# Fitting a Small Helical Binder to a Hydrogenase Maturation Protease

The surface considered here poses a mixed chemical problem. Aromatic and aliphatic side chains, which favor contact with other nonpolar groups, sit close to acidic side chains and polar loops. A binder has to cover the first kind without stranding charges, and still offer partners to the second. The target is a hydrogenase maturation protease from Chloroflexota, a member of an enzyme family that helps complete hydrogenases by trimming one of their subunits.

The binder is a minibinder of 68 residues. All the structures and outcomes below were computed by a structure prediction model, and no experiment has tested them.

Target sequence: MQPVLRTRIIGLGNPILGDDGIGWRVAEQIEKEIEAKRNLYPHLSIDIQMFSLGGLSLMEQMIDTDAVILIDAIQTGHHPIGSVYKLGLHDLPNFSAAHTTSAHDTSLQNALQAGRLMGAHLPEIIHIVAIEVEKVYEFSDQLSPPVEQAIPLACQAVWDYLSELEAIR

Starting binder sequence: MKSKREKEAKEILKYADKNTDDPQLKAQIEEAVEFFLEHPDLNYKKLFKRAKFQIKLMKRRKKKKKKR

The two are predicted to dock like this:
């Protein structure tokens, strides 16, 4: 009998800043769909959370999990708005600064290192679903059309990661 | 010019301090206020309405979580 892999899906961003809310919207959509799909993942314990946190605070929300899927906006400027990326943690060098109030926040990588040195149980597997956005100049819970249209593809990337995790078990 | 928008920003932040202790929600509102200050064309009433709604929404979610 294989132990259940504790898996947390985390929607990140600021839901009152337009397209920066895409991570929350994708996580909400996964939350709506997950109950019909749990039988596909018998070896995963899946919970879904949404946060506007980074750095040490975000690391704290990963304690006592085995795998994490982060869902987040990214502003590369290199691909069309609404493009979906599947990334690892090391592909996002300024990740924590993108989602909180200050560039002074410790990077998620540094927070994870510190937490592990302090003896916290932190996930060995961290996957990222990122969605290309433009900087949003609006106080709104609405997504722009191309980012709204990215939700199904972003959700599929999450389901693909969950299938990958299930296959490893 | 700057002092009016700065007073408006302080009003929203003061409202958030009085109405929530949630650090996540404070961070959301602080980021939105910084955005407002950087972009003079953005609407104060829209920001404040959105901030108030978000505070109310998160209080409802916190109450449901405690009951479980």
């Amino acid at each position: 009998m294989q132990p259940v892999l504790r898996t947390r899906i985390i929607g990140l961003g600021n839901p009152i800043l337009g397209d920066d809310g895409i991570g929350w919207r994708v996580a909400e959509q996964i939350e709506k769909e997950i109950e019909a799909k749990r039988n596909l993942y018998p070896h995963l314990s899946i919970d879904i959370q949404m946060f506007s946190l980074g750095g040490l605070s975000l690391m704290e929300q990963m304690i006592d999990t085995d795998a994490v899927i982060l869902i987040d906006a990214i502003q590369t400027g290199h691909h069309p708005i609404g493009s979906v990326y599947k990334l690892g943690l090391h592909d996002l060098p300024n990740f924590s600064a993108a989602h909180t109030t200050s560039a002074h926040d410790t990077s998620l990588q540094n927070a994870l290192q510190a937490g592990r040195l302090m003896g916290a149980h932190l996930p060995e597997i961290i996957h990222i679903v990122a969605i290309e956005v433009e900087k949003v100049y609006e106080f709104s819970d609405q997504l722009s059309p191309p980012v709204e249209q990215a939700i199904p593809l972003a959700c599929q990337a999450v389901w693909d990661y969950l299938s990958e995790l299930e296959a490893i078990r | 010019m700057k002092s009016k928008r700065e007073k408006e920003a302080k009003e929203i932040l003061k409202y958030a301090d009085k109405n929530t202790d949630d650090p996540q929600l404070k961070a959301q509102i602080e980021e939105a206020v910084e955005f407002f200050l950087e972009h003079p064309d953005l609407n104060y009433k829209k920001l404040f309405k959105r901030a108030k709604f978000q505070i109310k929404l998160m209080k409802r979610r916190k109450k449901k979580k405690k009951k479980r």

In the starting model, the binder's second and third helices and the loop between them met the target. Gln24, Gln28 and Glu31 faced the target's polar loops, while Phe35, Phe36, Leu42 and Leu47 gathered around its Tyr137 and Phe139. Each variant was built on the best design so far, and its changes were kept only if it was predicted to do better.

## Two helices against the loops

The first variant combined Q28W, H39L and K46N. In helix 2, the binder's Gln28 touched the target's Asn14 and Pro15, hydrogen-bonded to Ser52, and used its backbone to hydrogen-bond to Asn14. His39, in the loop, lay against Tyr137, and Lys46, in helix 3, grazed Glu138 and Phe139. With Q28W/H39L/K46N, the binder was expected to bind far less tightly. The model could not place this complex reliably, so there were no new contacts to interpret. Tryptophan is much bulkier than glutamine and may have been hard to fit, but the three changes cannot be separated.

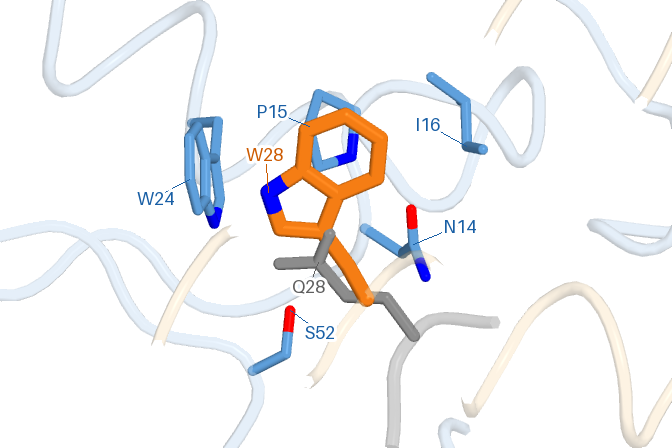
The Q28W change near the target's Asn14, Pro15, Ile16, Trp24 and Ser52, with the old side chain in gray, the new one in orange and the target's residues in blue. These views use one predicted model apiece and draw its polar contacts as dashes; a bond that most other predictions lack is treated as absent in the text.

The next variant paired R50V with L57R, both in helix 3. Arg50 had touched the target's Ile16 and formed a salt bridge with Asp141, while Leu57 had no steady partner. With R50V/L57R, the modelled binder held the target much more firmly, and both changes were carried forward. Val50 met Ile16, Phe139 and Ser140, and Arg57 formed a salt bridge with Glu28. Nearby, the binder's Phe53 reached Asp141, and Arg61 added a salt bridge to the target's Glu31 and a contact with Met50. A nonpolar group near Ile16 and a positive one near Glu28 plausibly suited their surroundings, though the two changes were not tested apart.

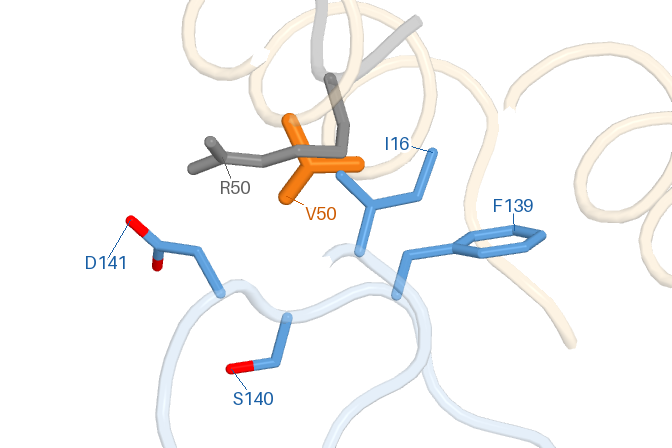
The R50V change near the target's Ile16, Phe139, Ser140 and Asp141.

Q24V came next. From helix 2, the side chain of Gln24 hydrogen-bonded to the backbone of the target's Met50 and Ser52 and rested on Phe51. The Q24V variant was predicted to bind the target about as well as the best design so far, so Gln24 stayed. Val24 touched Trp24 and Phe51 on the target. The added nonpolar contact may have made up for the lost hydrogen bonds.

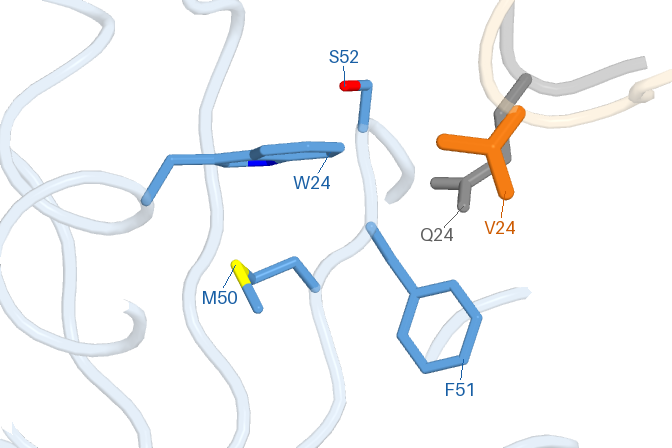
The Q24V change near the target's Trp24, Met50, Phe51 and Ser52.

## The acidic helix and Trp24

Three changes then came together: E31V, M58Q and R61F. The binder's Glu31 hydrogen-bonded to the target's Asn14 and lay on Leu17. Met58 covered Trp24, and Arg61 formed salt bridges with the target's Glu28 and Glu31 while touching Met50. The E31V/M58Q/R61F combination compromised predicted affinity for the target. Val31 shifted to Thr101, Gln58 made only slight contact with Trp24, and Phe61 kept Met50 but lost both salt bridges. The weaker cover over Trp24 is one possible reason, since glutamine is more polar than methionine, but the variant does not show which change mattered.

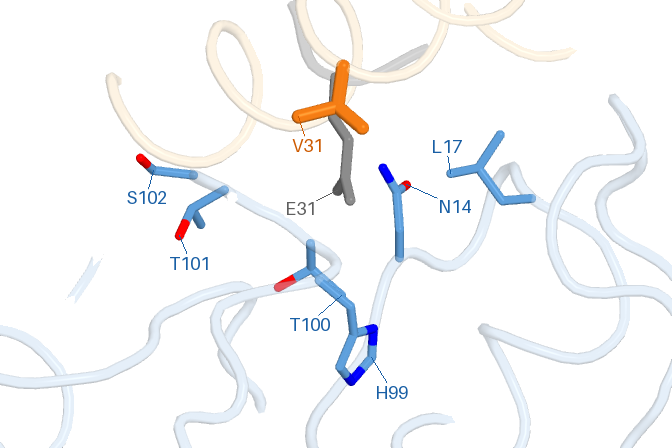
The E31V change near the target's Asn14, Leu17, His99, Thr100, Thr101 and Ser102.

M58H tested that helix 3 position by itself, again starting from a methionine resting on the target's Trp24. With M58H, the binder was expected to bind less tightly. His58 made no steady contact with the target. Losing methionine's nonpolar contact with Trp24 probably explains the drop.

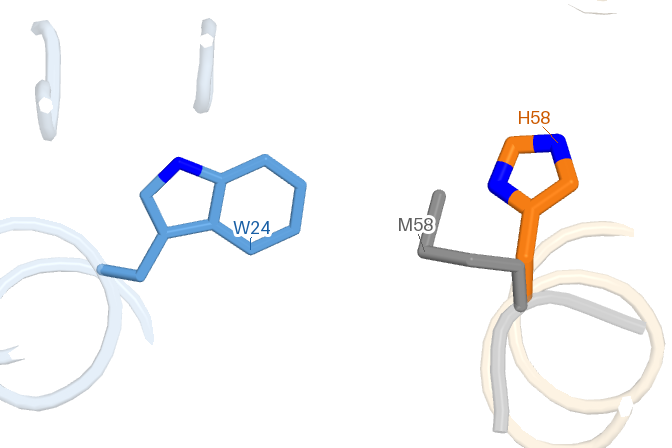
The M58H change near the target's Trp24.

## Phe139 and the neighboring loops

L47M exchanged one nonpolar side chain for another in helix 3, where Leu47 lay against the target's Phe139. With L47M, the binder held the target less firmly in the model. Met47 still touched Phe139, so the contacts do not explain the loss.

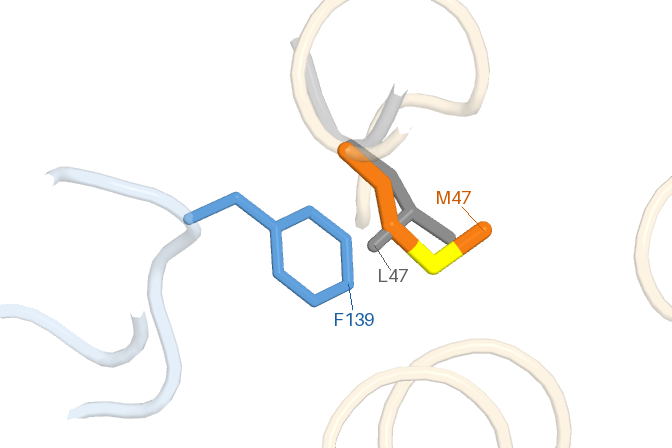
The L47M change near the target's Phe139.

E31Y replaced a charged side chain in helix 2 with an aromatic one. Glu31 had its hydrogen bond to the target's Asn14 and its contact with Leu17. The E31Y variant was predicted to bind the target less avidly than the best design so far. Tyr31 kept Leu17 and gained Thr101, but the hydrogen bond to Asn14 was gone. That loss may have outweighed the new contact.

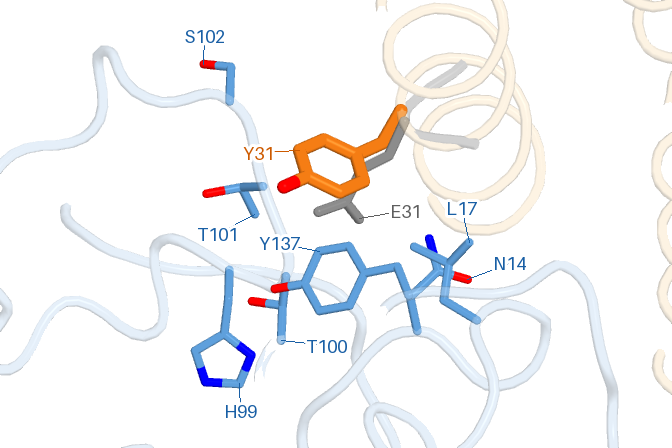
The E31Y change near the target's Asn14, Leu17, His99, Thr100, Thr101, Ser102 and Tyr137.

Another variant joined Q24M, V50W and M58V. Gln24 held the target's strand backbone and Phe51, Val50 touched Ile16, Phe139 and Ser140, and Met58 lay on Trp24. The Q24M/V50W/M58V combination severely compromised predicted affinity. The model again gave no trustworthy placement, and so no contacts to compare. Tryptophan's bulk at position 50 could be to blame, but so could either of the other changes.

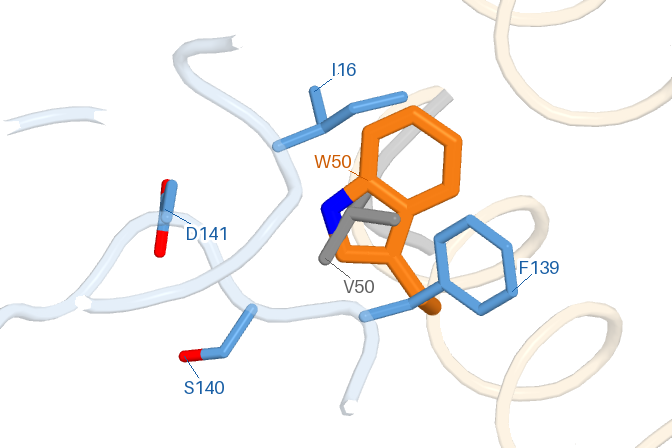
The V50W change near the target's Ile16, Phe139, Ser140 and Asp141.

Q54K put a positive charge on helix 3, where Gln54 touched the target's Pro15 and Ile16. With Q54K, the binder was expected to bind just as tightly, and Gln54 was retained. Lys54 kept Ile16 but not Pro15, and the binder's Gln28 gained a contact with Ile16. Val50 lost Phe139 and Ser140, and Arg57 lost its salt bridge with Glu28. The contacts do not show why these losses carried no clear penalty.

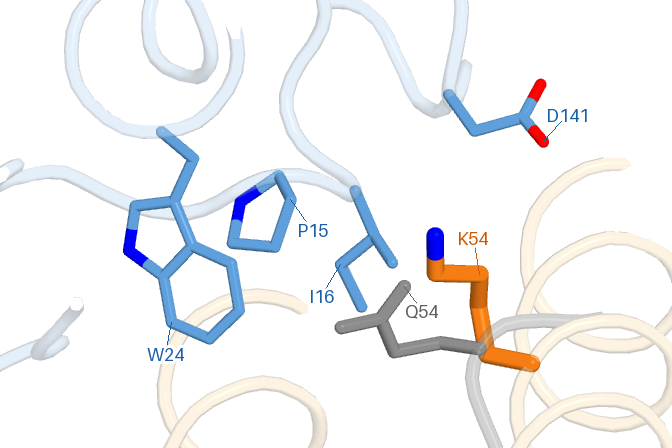
The Q54K change near the target's Pro15, Ile16, Trp24 and Asp141.

## Tyr137 and the binder's inner face

F35V trimmed a side chain in helix 2. Phe35 had been resting on the target's Leu17 and Tyr137. With F35V, the modelled binder held the target more firmly, and the valine was carried forward. Val35 met Tyr137 and Phe139, and the binder's Lys46 formed a salt bridge with Glu138. A smaller nonpolar side chain may simply have fitted better here.

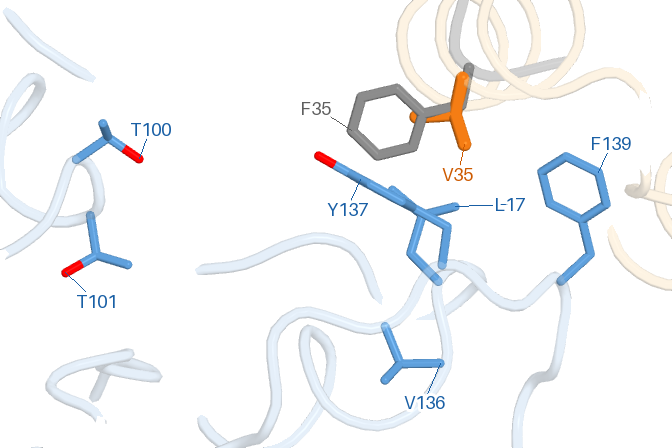
The F35V change near the target's Leu17, Thr100, Thr101, Val136, Tyr137 and Phe139.

E31P, R57N and R61F were then combined. The binder's Glu31 still had Asn14 and Leu17, though it also lay near the like-charged Asp20 of the target. Arg57 was paired with Glu28, and Arg61 with both Glu28 and Glu31, as well as touching Met50. The E31P/R57N/R61F variant was predicted to bind about as well as the best design so far, so none of the three was kept. Pro31 only brushed Asn14 and Thr100, Asn57 had no steady contact, and Phe61 kept Met50. The binder's Ala27 gained Ser52 and its Ala32 gained Leu17. These small contacts may have offset the lost charge pairs.

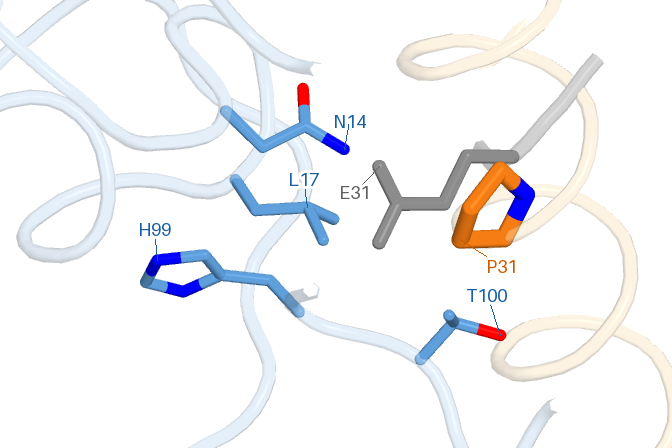
The E31P change near the target's Asn14, Leu17, His99 and Thr100.

A32G removed a single methyl group from helix 2, where Ala32 touched the target's Ile16 and Phe139. The A32G change spared predicted affinity, and the alanine remained. Gly32 made only faint contact with Ile16, Leu17 and Phe139, while Lys46 lost its contacts with Glu138 and Phe139. Alanine's side chain is so small that its removal may have cost little.

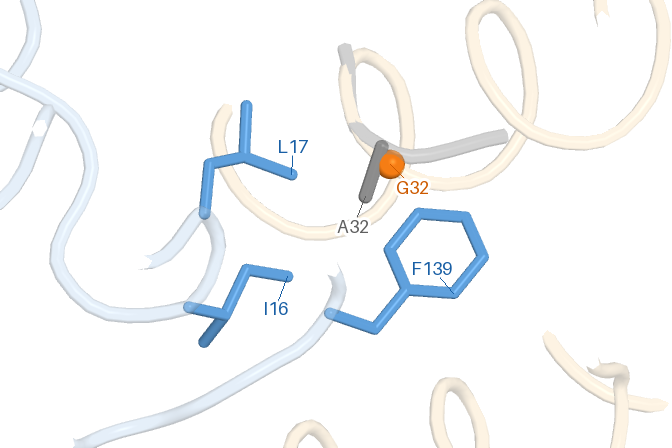
The A32G change near the target's Ile16, Leu17 and Phe139.

L42I was a subtle swap in the loop, where Leu42 touched both Tyr137 and Phe139 of the target. With L42I, the binder was expected to bind far less tightly. Ile42 kept Phe139 but lost Tyr137, and the binder's Lys46 and Val50 lost Phe139 as well. Leucine and isoleucine match in size and polarity, so the shape of the side chain probably mattered.

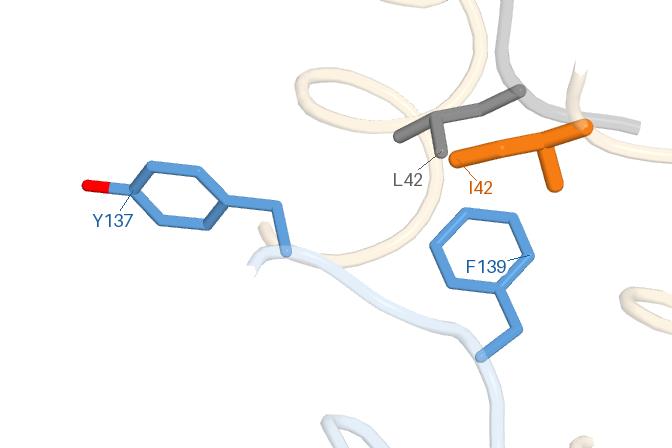
The L42I change near the target's Tyr137 and Phe139.

## From the Asn14 loop to the acidic helix

E31Y returned, now joined by L47E. Glu31 had the same partners as before, and Leu47 lay on the target's Phe139. With E31Y/L47E, the modelled binder held the target far less firmly. Tyr31 touched Leu17, His99 and Thr100, and Glu47 still touched Phe139, but Val35 lost Phe139 and Lys46 lost its salt bridge with Glu138. A charged group against an aromatic ring is a likely problem, although E31Y had already looked unfavorable alone.

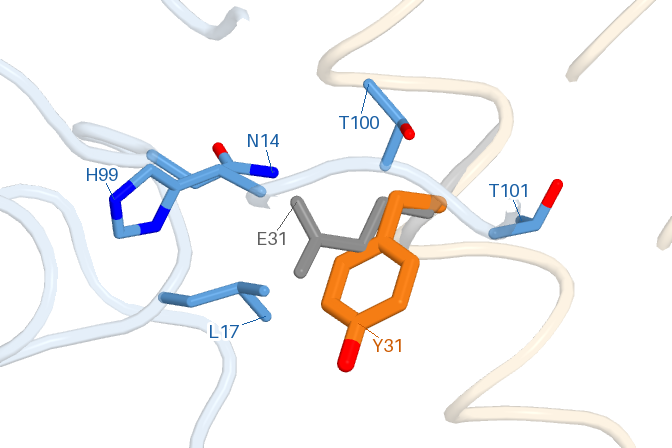
The E31Y change near the target's Asn14, Leu17, His99, Thr100 and Thr101.

The following variant carried E31P, M58K and K65Y. Glu31 and Met58 had their usual partners, Asn14 with Leu17 and Trp24, while Lys65 only skimmed the target's Gln49. The E31P/M58K/K65Y variant was predicted to bind far less avidly than the best design so far. Pro31 grazed Asn14, Lys58 found no steady contact, and Tyr65 grazed the target's Glu31. The binder's Gln24 and Gln28 also lost their hydrogen bonds at Ser52. Replacing nonpolar methionine with charged lysine beside Trp24 may have contributed, but the variant cannot isolate it.

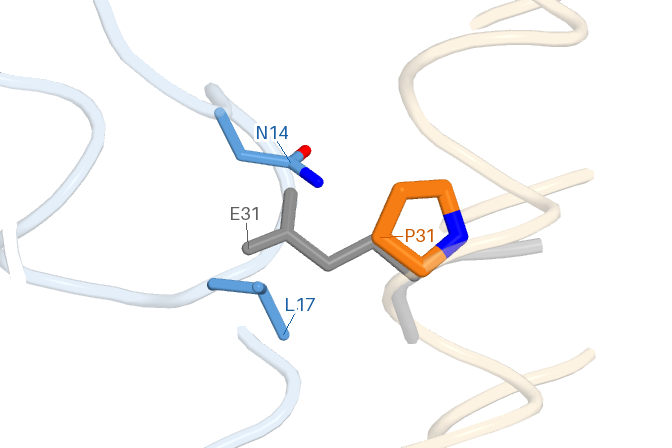
The E31P change near the target's Asn14 and Leu17.

E31D was paired with Q54S. Glu31 served Asn14 and Leu17, and Gln54 rested on the target's Ile16. The E31D/Q54S pair compromised predicted affinity. Asp31 only skimmed Asn14, His99, Thr100 and Thr101, and Ser54 only skimmed Ile16. Both new side chains are shorter, so lost reach is a reasonable explanation for the pair.

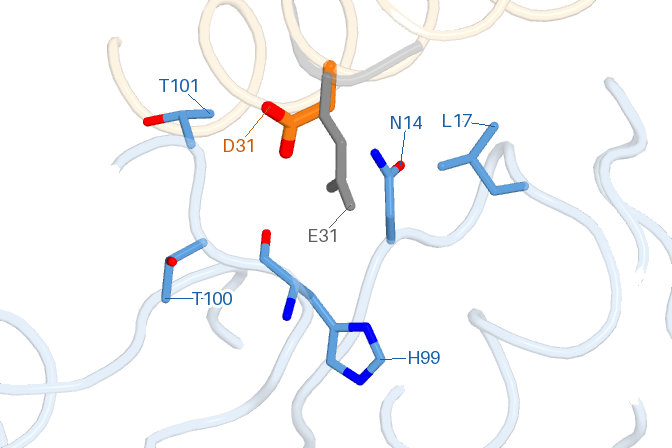
The E31D change near the target's Asn14, Leu17, His99, Thr100 and Thr101.

Q28L revisited the helix 2 position that touched Asn14, Pro15 and Ser52. With Q28L, the binder was expected to bind just as tightly, and the glutamine stayed. Leu28 kept its backbone hydrogen bond to Asn14 and its contact with Pro15, but exchanged Ser52 for Trp24. Among the neighbors, the binder's Glu31 gained a hydrogen bond to Ser52, while Lys46 lost its salt bridge with Glu138. Nonpolar contact with Trp24 may have balanced the polar contact lost at Ser52.

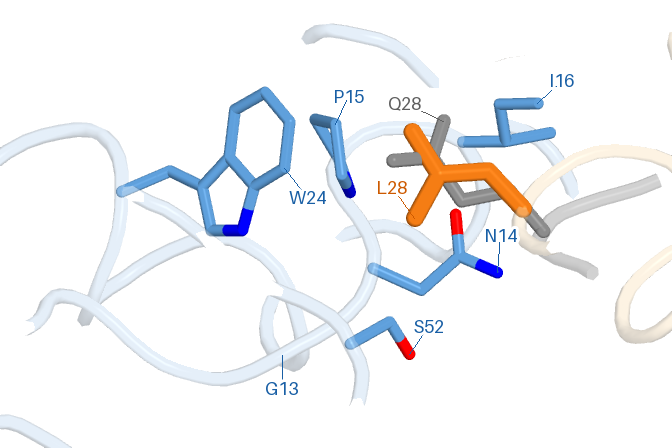
The Q28L change near the target's Gly13, Asn14, Pro15, Ile16, Trp24 and Ser52.

V35R and R61I were made together. Val35 touched the target's Tyr137 and Phe139, while Arg61 was paired with Glu28 and Glu31 and touched Met50. With V35R/R61I, the modelled binder held the target less firmly. Arg35 kept Tyr137 but lost Phe139, and Ile61 had no steady contact. A charged side chain among aromatic ones may have fitted poorly, but the loss at position 61 could also have contributed.

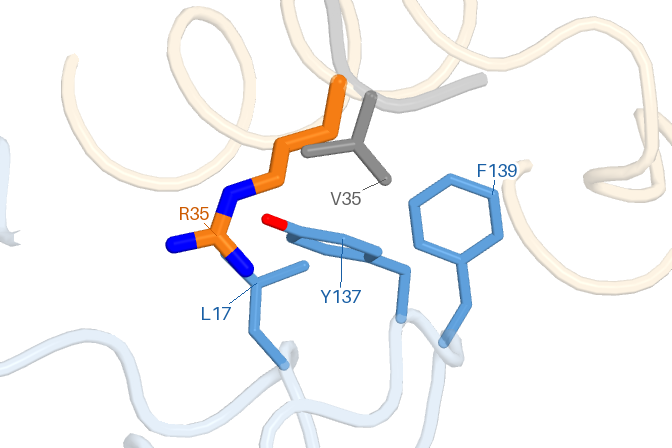
The V35R change near the target's Leu17, Tyr137 and Phe139.

L25M, Q28A and R61F formed another trio. Leu25, in helix 2, had no steady contact. Gln28 had its polar contacts with Asn14 and Ser52, and Arg61 its two salt bridges and Met50. The L25M/Q28A/R61F variant was predicted to bind the target more avidly than the best design so far, and all three changes were adopted. Met25 reached Trp24, Ala28 kept only its backbone hydrogen bond to Asn14, and Phe61 lay against Glu28, Glu31 and Met50. The binder's Gln24 also met Trp24, and its Ile29 met Ile16. More nonpolar contact, especially around Trp24, may explain the gain, but the share of each change is unknown.

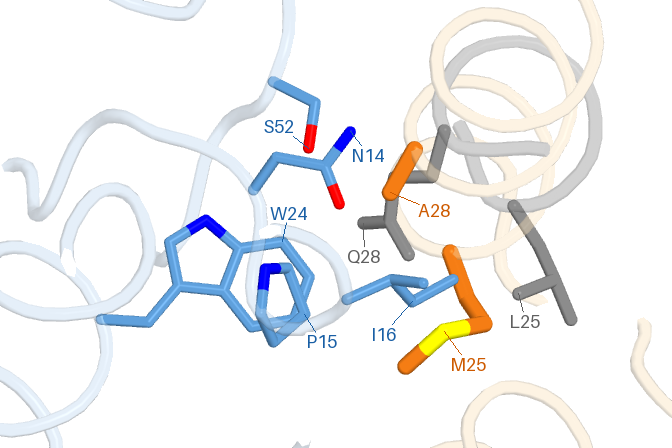
The Q28A and L25M changes near the target's Asn14, Pro15, Ile16, Trp24 and Ser52.

## The assembled interface

That last variant was the best overall, and it was predicted to bind far better than the starting design. It carried R50V, L57R, F35V, L25M, Q28A and R61F.

Final binder sequence: MKSKREKEAKEILKYADKNTDDPQMKAAIEEAVEVFLEHPDLNYKKLFKVAKFQIKRMKRFKKKKKKR

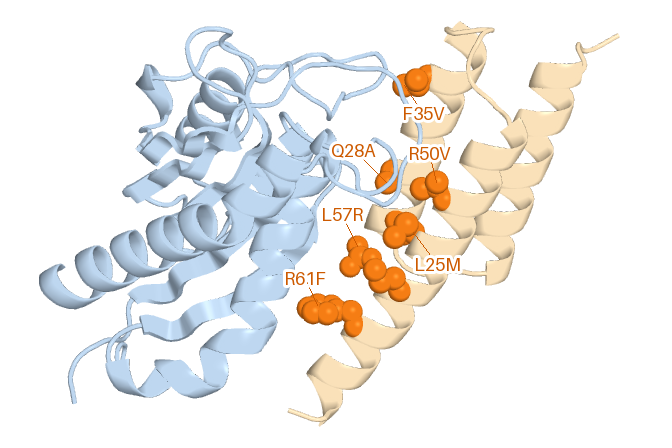
The whole final complex, with the target in pale blue, the binder in pale orange and the side chains that differ from the start as orange spheres.

## What this target wants from a binder

The predictions favor nonpolar side chains of well-chosen shape around the target's Tyr137 and Phe139. Leucine at binder position 42 had the clearest support, since even isoleucine brought a large predicted loss. Leucine was also preferred to methionine at 47, for reasons the contacts do not reveal. Valine suited position 35 better than phenylalanine, and arginine there appeared only in a weaker pair.

Trp24 calls for nonpolar cover. Methionine at 58 is worth keeping: histidine alone weakened the prediction, and glutamine, valine and lysine appeared only in losing combinations. Methionine at 25 may help, but it arrived with other changes.

Near Ile16, valine at 50 came with a large predicted gain, shared with arginine at 57, which can pair with the target's Glu28. That pairing may be dispensable, since one combination without it held level. At 61, phenylalanine appeared in losing, level and winning combinations, so its value depends on context or remains unresolved.

By the Asn14 loop, the predictions favor glutamate at 31. Tyrosine alone was worse, and no replacement there improved the prediction, though proline was tolerated in one combination. Positions 24, 28, 32 and 54 looked more forgiving: valine, leucine, glycine and lysine, respectively, each held level alone.

The main things to avoid are polar or charged replacements beside Trp24 and, more tentatively, charged ones against Phe139 or tryptophan at positions 28 and 50. Those last cautions rest on combined changes, so they are better treated as leads than as rules.